The starting design was a 115-residue nanobody (VHH) modelled against a radical SAM core domain-containing protein from the Terrabacteria group.

Target sequence: MDSITYQIGDNLYLNITNRCTNECTFCIRNKSQLFNQNYSLWLEREPSALEVLAAIGDPGKYKQIVFCGYGEPLVRLETVKEILLQPAISEARNTIKRIDTNGLANIFWGKNILPELSGLVDYMSISLNAHDAATYQKICRPFYGLPAFAAILDFIKEAKKVVPQVEISVVDLPIVDQAKCAAIAKELGVKLRIRPYYETTYTP

Starting design: EVQLVESGGGLVQAGESLRLSCAASGSTISTLLMGWYRQPPGKQREGVAAITPAGSLTYAESVKGRFAISKANAKNTVYLQMNSLRPEDTAVYYCKVIRGLRSYWGQGTQVTVSS

In silico complex, binder last:
Amino acid sequence: MDSITYQIGDNLYLNITNRCTNECTFCIRNKSQLFNQNYSLWLEREPSALEVLAAIGDPGKYKQIVFCGYGEPLVRLETVKEILLQPAISEARNTIKRIDTNGLANIFWGKNILPELSGLVDYMSISLNAHDAATYQKICRPFYGLPAFAAILDFIKEAKKVVPQVEISVVDLPIVDQAKCAAIAKELGVKLRIRPYYETTYTP
Amino acid sequence: EVQLVESGGGLVQAGESLRLSCAASGSTISTLLMGWYRQPPGKQREGVAAITPAGSLTYAESVKGRFAISKANAKNTVYLQMNSLRPEDTAVYYCKVIRGLRSYWGQGTQVTVSS
Repeated sequence: MDSITYQIGDNLYLNITNRCTNECTFCIRNKSQLFNQNYSLWLEREPSALEVLAAIGDPGKYKQIVFCGYGEPLVRLETVKEILLQPAISEARNTIKRIDTNGLANIFWGKNILPELSGLVDYMSISLNAHDAATYQKICRPFYGLPAFAAILDFIKEAKKVVPQVEISVVDLPIVDQAKCAAIAKELGVKLRIRPYYETTYTP
Repeated sequence: EVQLVESGGGLVQAGESLRLSCAASGSTISTLLMGWYRQPPGKQREGVAAITPAGSLTYAESVKGRFAISKANAKNTVYLQMNSLRPEDTAVYYCKVIRGLRSYWGQGTQVTVSS
């Protein structure tokens, strides 16, 4: 209800759930004191696809529509698909349809969900965040524990089969070995994006 | 819901092997994250090994090279082969399955390794 959408530059970000599979140390969720002071992305309830569509308005006004937000959007897979299948969205061909995800949706759903997104998503940014499982566990605190990192690598491989543009991202934290992250990106055949870390700001 | 039954624990000498089994019912395991955890005497439960649906394996550093996780989808069963056992491997071993944000645990099987 409060912040179903938010705009950064020419991109519209969609905020459809509070639910997440991680408790990342750098995540806006883990700065709950700052959130309580700012109060912008917490949802009183999960919006319906129709409520999200109404909040989008004319998608042609934006360079990208990005599923992102407070939580992990792919825990609401059916709602994501319902939005993307609407003619107003699917026929807005000059607007990139993007998903930013932590890459744990296949474990969450207990199936490979990437084929269900075929033809619907132009760009996927997958938050790898670390160079190994131990570091991932320390900074992302996944519900799934140490195996989460291997599951994200599996997810990236499946995403590449379906989504035209796939990147992985990491936050610029001292504990993260960016050279090892770059080696992983090269081995997987995907781009690496380094996200700046600022304690008082969110960087999408 | 998902029910898990561990078996194969017991008392063994250091250097010997055991194979633990975890039979699942109420869901097909081929699509789930499955793993083994252990609780040593007087300590917190810790992860030992896990297998993703894709077959990717994760091991705790203390068991790498000695333990092997595997699964038989046709039997809806996950295994832990424990070789070169040490007294510090003494623990109650638990099977865990994760579906969504819910964890399902077995009741555990005792493994005791005498020196």

All structures and effects on binding were computed, not measured. Residues are numbered sequentially along each chain, not by an antibody scheme.

All three binding loops met the target. In CDR1, Thr31 lay against target Gly110 and hydrogen-bonded to its backbone, while Leu33 rested on target Ile107, Tyr144 and Pro147. In CDR2, Ala50 contacted target Pro147, Thr58 covered target Leu146 and Pro147, and Pro53 met target Ile107. Binder Thr52 lay along target Ala150 and Ala151 and, like binder Ser56, hydrogen-bonded to target Asp154, which binder Ala54 also touched. In CDR3, Ile98 sat against target Phe143 and Tyr144, and Leu101 against target Thr21, Phe108 and Phe143. Between them, the backbone of binder Gly100 hydrogen-bonded to target Tyr144 and to the backbone of target Phe108.

Each trial was built on and compared with the best design so far, termed the parent.

## Trial 1

With Leu101→Ile, the predicted interaction with the target suffered. The leucine had fitted against target Thr21, Phe108 and Phe143, whereas the variant could not be placed reliably. Isoleucine is similarly hydrophobic but branches nearer the backbone, which suggests that shape mattered here. The parent was retained.

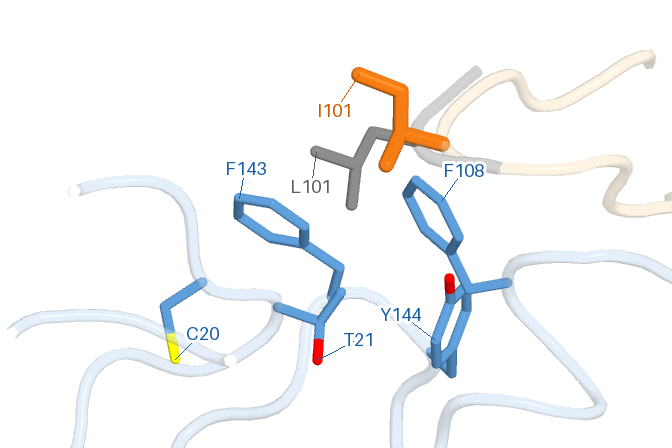
Leu101→Ile, with the old side chain in gray, the new one in orange, and target residues including Thr21, Phe108 and Phe143 in blue. The close-ups each come from a single predicted structure, whose polar contacts are dashed; the discussion ignores those that don't recur across predictions.

## Trial 2

For Gly100→Pro, the computed binding outlook was strongly negative, and the replacement was dropped. The glycine backbone had bonded to target Phe108 and Tyr144; the variant had no dependable binding mode. Proline restricts the backbone and lacks an amide hydrogen, so it may have distorted this part of CDR3.

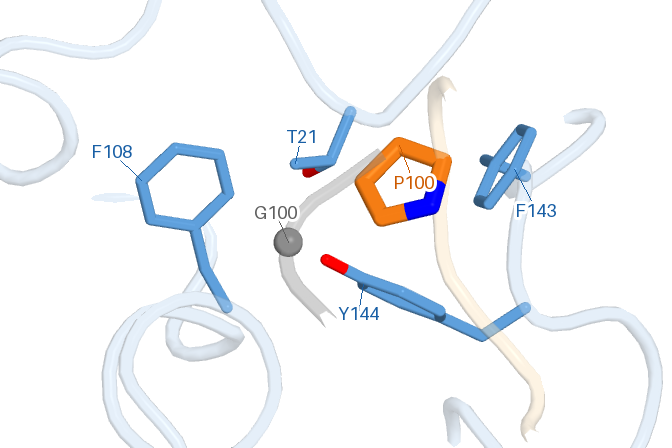
Gly100→Pro, overlaid on the parent's pose near target Phe108 and Tyr144.

## Trial 3

Ser56→Asp/Tyr59→Phe/Gly100→Arg boosted predicted binding, and the variant became the parent. Binder Arg100 kept the backbone hydrogen bond to target Tyr144 and lost the one to Phe108, but now lay against target Phe108 and Trp109. Arginine's long chain and flat, charged tip suit aromatic surfaces.

Binder Asp56 traded a hydrogen bond with target Asp154 for a close approach of like charges, and binder Thr52 lost its contacts with target Ala150, Ala151 and Asp154. Binder position 59 made no sustained contact before or after. The arginine was thus the likeliest source of the gain, although it was not tested alone.

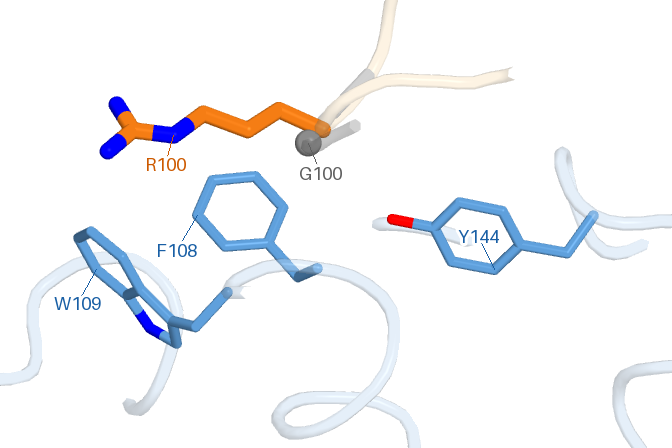
Gly100→Arg with target Phe108, Trp109 and Tyr144.

## Trial 4

Carrying Ala50→Tyr/Thr58→Val/Ser103→Ala, the modelled complex appeared more stable than the parent's, and all three replacements were carried forward. Binder Ala50 had only grazed target Pro147 in the parent, whereas Tyr50 covered both Leu146 and Pro147. Binder Val58 reached the same pair, where Thr58 had by then held only Pro147. Binder position 103 stayed in marginal contact with target Phe143. Fuller coverage of the nonpolar pair plausibly explained the gain, but the contributions were not separated.

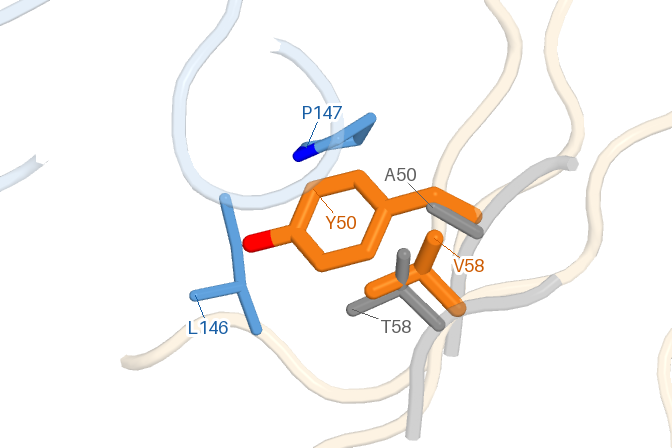
Ala50→Tyr/Thr58→Val with target Leu146 and Pro147.

## Trial 5

Against the parent, Pro53→Ser gave much weaker predicted binding and was discarded. Both residues lay against target Gly110, so the contacts did not explain the loss. Proline's rigid ring may have helped hold CDR2 in shape.

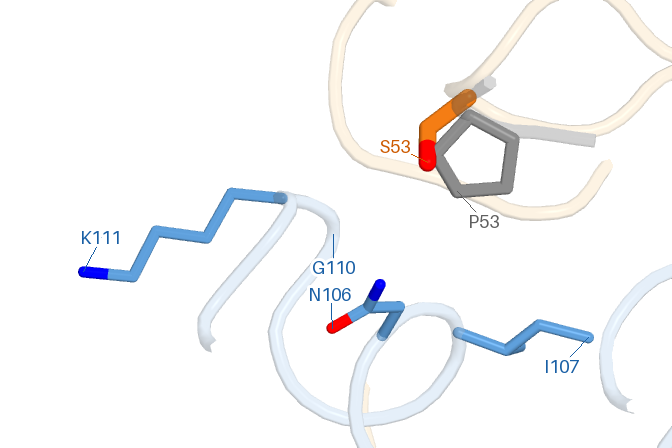
Pro53→Ser with target Asn106, Ile107, Gly110 and Lys111.

## Trial 6

According to the prediction, the Leu33→Ala variant bound far worse than the parent, which was kept. The leucine had bridged target Ile107, Tyr144 and Pro147, and without it the binder's placement became uncertain. A methyl group was probably too short to span this hydrophobic patch.

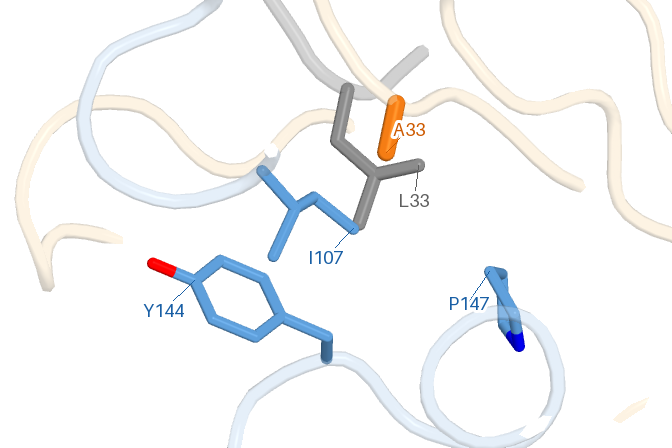
Leu33→Ala with target Ile107, Tyr144 and Pro147.

## Trial 7

The modelled interaction between the target and the Ser30→Asp/Thr31→Ile/Pro53→Met variant suffered badly, and the set was rejected. In the parent, binder Thr31 and Pro53 both met target Gly110, while Ser30 had no lasting contact. No reliable complex emerged for the variant. Removing the proline may have been enough, as in trial 5, though the other replacements could have contributed.

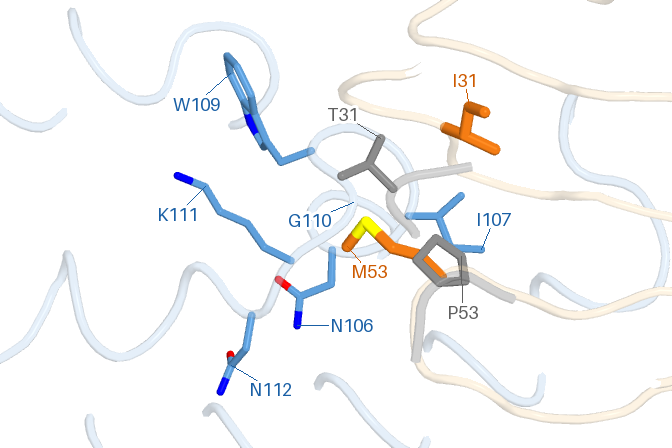
Thr31→Ile/Pro53→Met, overlaid on the parent's pose near target Ile107, Trp109, Gly110 and Lys111.

## Trial 8

The predicted outlook for Thr31→Asp/Pro53→Gly/Arg100→Ala was sharply negative, so the parent stood. The set altered both binder residues touching target Gly110 and removed the side chain lying on target Phe108 and Trp109. The resulting pose was too uncertain to interpret. A looser CDR2 and lost packing against the aromatic rings were both plausible causes.

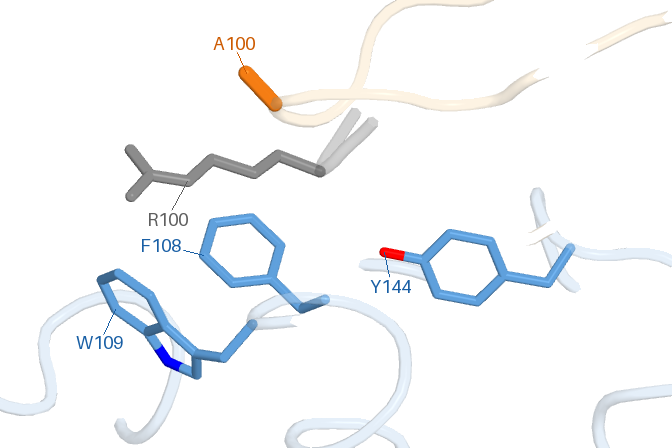
Arg100→Ala, overlaid on the parent's pose near target Phe108, Trp109 and Tyr144.

## Trial 9

In this binder, Ser30→Asp/Arg100→Phe/Leu101→Trp greatly reduced predicted binding and was not adopted. Binder Arg100 and Leu101 had together covered target Thr21, Phe108 and Trp109, with Ser30 making no steady contact. The variant found no convincing position. Two bulky rings may have fitted poorly at the CDR3 tip despite the aromatic surface opposite, but no replacement was isolated.

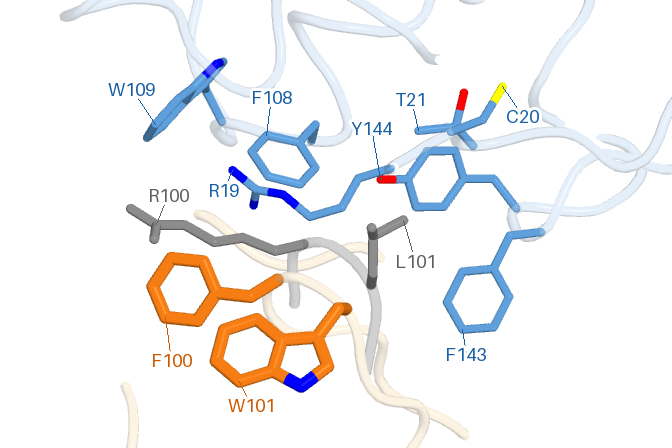
Arg100→Phe/Leu101→Trp, overlaid on the parent's pose near target Thr21, Phe108, Trp109 and Phe143.

## Trial 10

With Thr52→Ser, the computed complex appeared far less stable than the parent's, and threonine was retained. It had only brushed target Pro147, yet removing one methyl group left the pose unresolved. That light contact did not account for the loss; the branched side chain may instead have supported the CDR2 conformation.

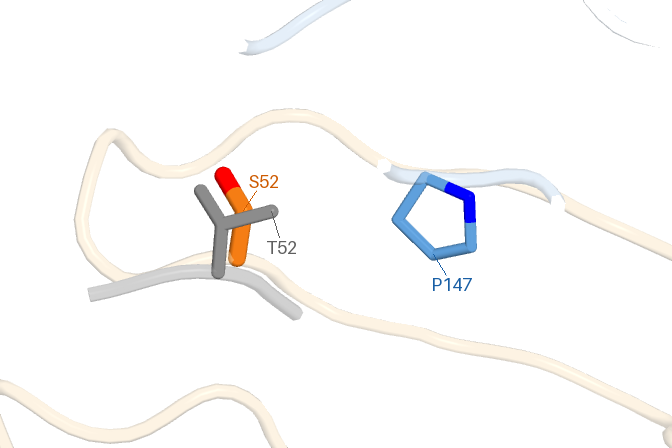
Thr52→Ser with target Pro147.

## Trial 11

Ser30→Ile/Thr52→Ala/Phe59→His was predicted to bind much more weakly than the parent and was set aside. Binder Ser30 had lacked a steady partner, and binder Thr52 and Phe59 had merely skimmed target Pro147 and Leu146, respectively. The variant could not be positioned with confidence. The contacts explained little, but the result was consistent with the sensitivity of Thr52 in trial 10.

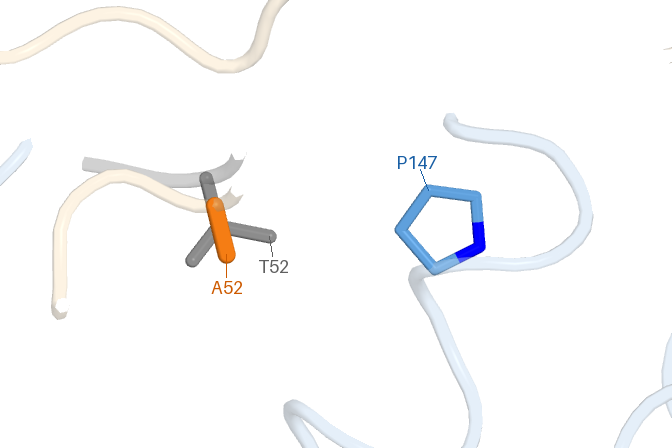
Thr52→Ala with target Pro147.

## Trial 12

In the prediction, the Tyr50→Pro/Thr52→Arg/Pro53→Arg variant bound far worse, leaving the parent unchanged. It gave no trustworthy pose. The replacements removed the ring covering target Leu146 and Pro147 and put long, charged side chains at two positions that had not tolerated serine. Lost packing, a distorted CDR2 or both could have been responsible.

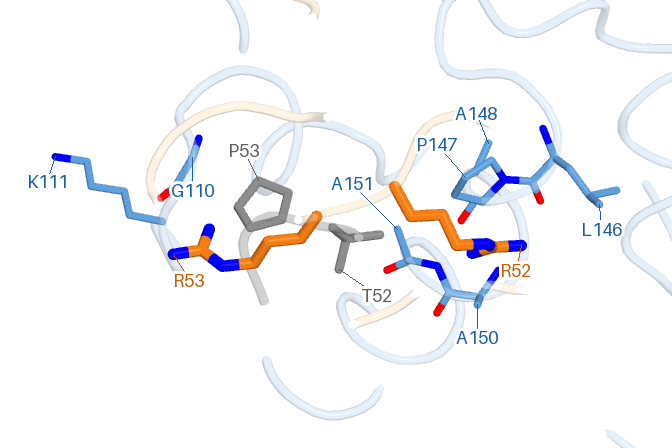
Thr52→Arg/Pro53→Arg, overlaid on the parent's pose near target Gly110, Pro147, Ala150 and Ala151.

## Trial 13

With Leu33→Ile/Ile98→Arg/Arg102→Met, the computed interaction suffered severely, and the parent was kept. Binder Leu33 and Ile98 had jointly covered target Ile107, Phe143, Tyr144 and Pro147, while binder Arg102 only just reached target Phe143. The variant's contacts could not be assigned reliably. Reshaping this hydrophobic cluster and adding a charge to it probably disrupted packing, although the individual effects were unknown.

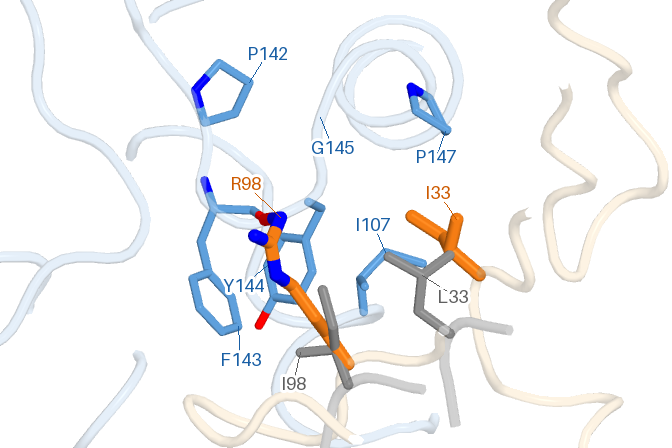
Leu33→Ile/Ile98→Arg with target Ile107, Phe143, Tyr144 and Pro147.

## Trial 14

For Ala103→Ile, the modelled binding outlook was strongly negative, and alanine stayed. The isoleucine turned a glancing contact with target Phe143 into close packing, and binder Leu101 also gained contact with that ring. The contacts therefore did not explain the loss, and more packing did not guarantee a better prediction.

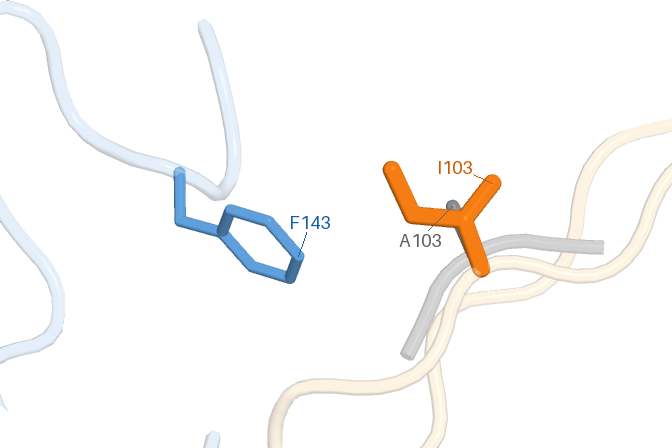
Ala103→Ile with target Phe143.

## Trial 15

Asp56→Glu/Phe59→Arg/Leu101→Val sharply reduced expected binding and was rejected. The set kept a negative charge at the position near target Asp154, added a positive one where the binder had grazed target Leu146, and shortened the side chain meeting target Thr21 and Phe108. No well-defined complex resulted. Valine branches near the backbone, like the isoleucine of trial 1, and may have fitted poorly for the same reason, but it was not tested alone.

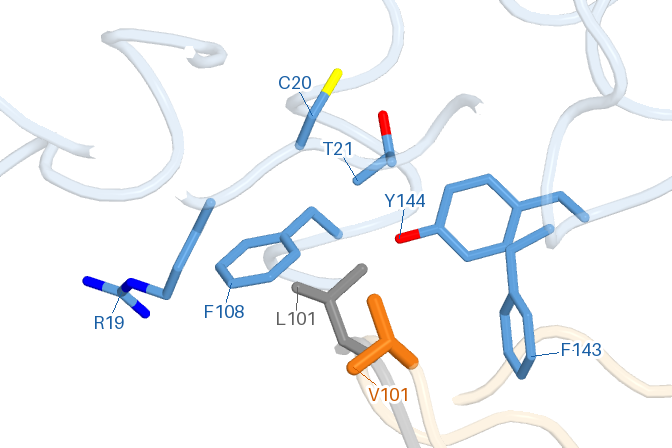
Leu101→Val with target Thr21, Phe108 and Phe143.

## Trial 16

Carrying Met34→Ala, the predicted complex appeared more stable than the parent's, and the replacement was adopted. Neither residue made sustained contact with the target, so the interface offered no direct explanation. This position usually points into the nanobody core, and a smaller side chain may have adjusted how CDR1 presented the neighbouring Leu33.

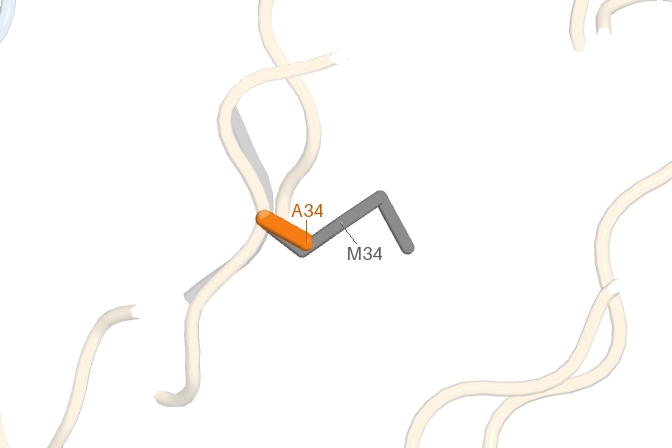
Met34→Ala, with no target residue close enough to be drawn.

## Final design and target preferences

The best design combined Met34→Ala/Ala50→Tyr/Ser56→Asp/Thr58→Val/Tyr59→Phe/Gly100→Arg/Ser103→Ala. It was predicted to bind far better than the starting design, and its interface was modelled with confidence.

Final sequence: EVQLVESGGGLVQAGESLRLSCAASGSTISTLLAGWYRQPPGKQREGVAYITPAGDLVFAESVKGRFAISKANAKNTVYLQMNSLRPEDTAVYYCKVIRRLRAYWGQGTQVTVSS

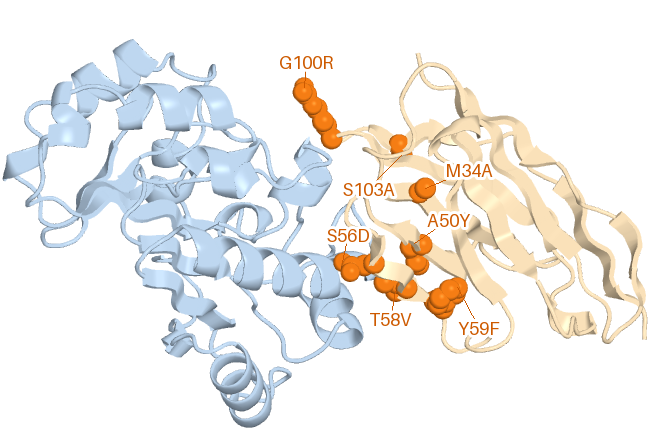
The final complex, with the target in pale blue, the binder in pale orange and the side chains that differ from the start as orange spheres.

The predictions favored a largely hydrophobic interface. Binder Leu33 spanned target Ile107, Tyr144 and Pro147, with binder Ile98 alongside on target Phe143 and Tyr144. An aromatic ring at binder position 50 and a small nonpolar branch at 58 covered target Leu146 and Pro147. Binder Arg100 lay on target Phe108 and Trp109, its backbone bonded to target Tyr144, and leucine was preferred at binder position 101, against target Thr21 and Phe108.

The models also favored binder Thr52, Pro53 and Ala34, possibly for loop shape. Binder Asp56 was carried along beside a like charge, with no evidence that it helped. The predictions argued against shortening binder Leu33, replacing Thr52 or Pro53, introducing proline at 100, or placing isoleucine at 101 or 103. Arginine at 98 and large rings at 100 and 101 were also disfavored, though only in combination with other replacements.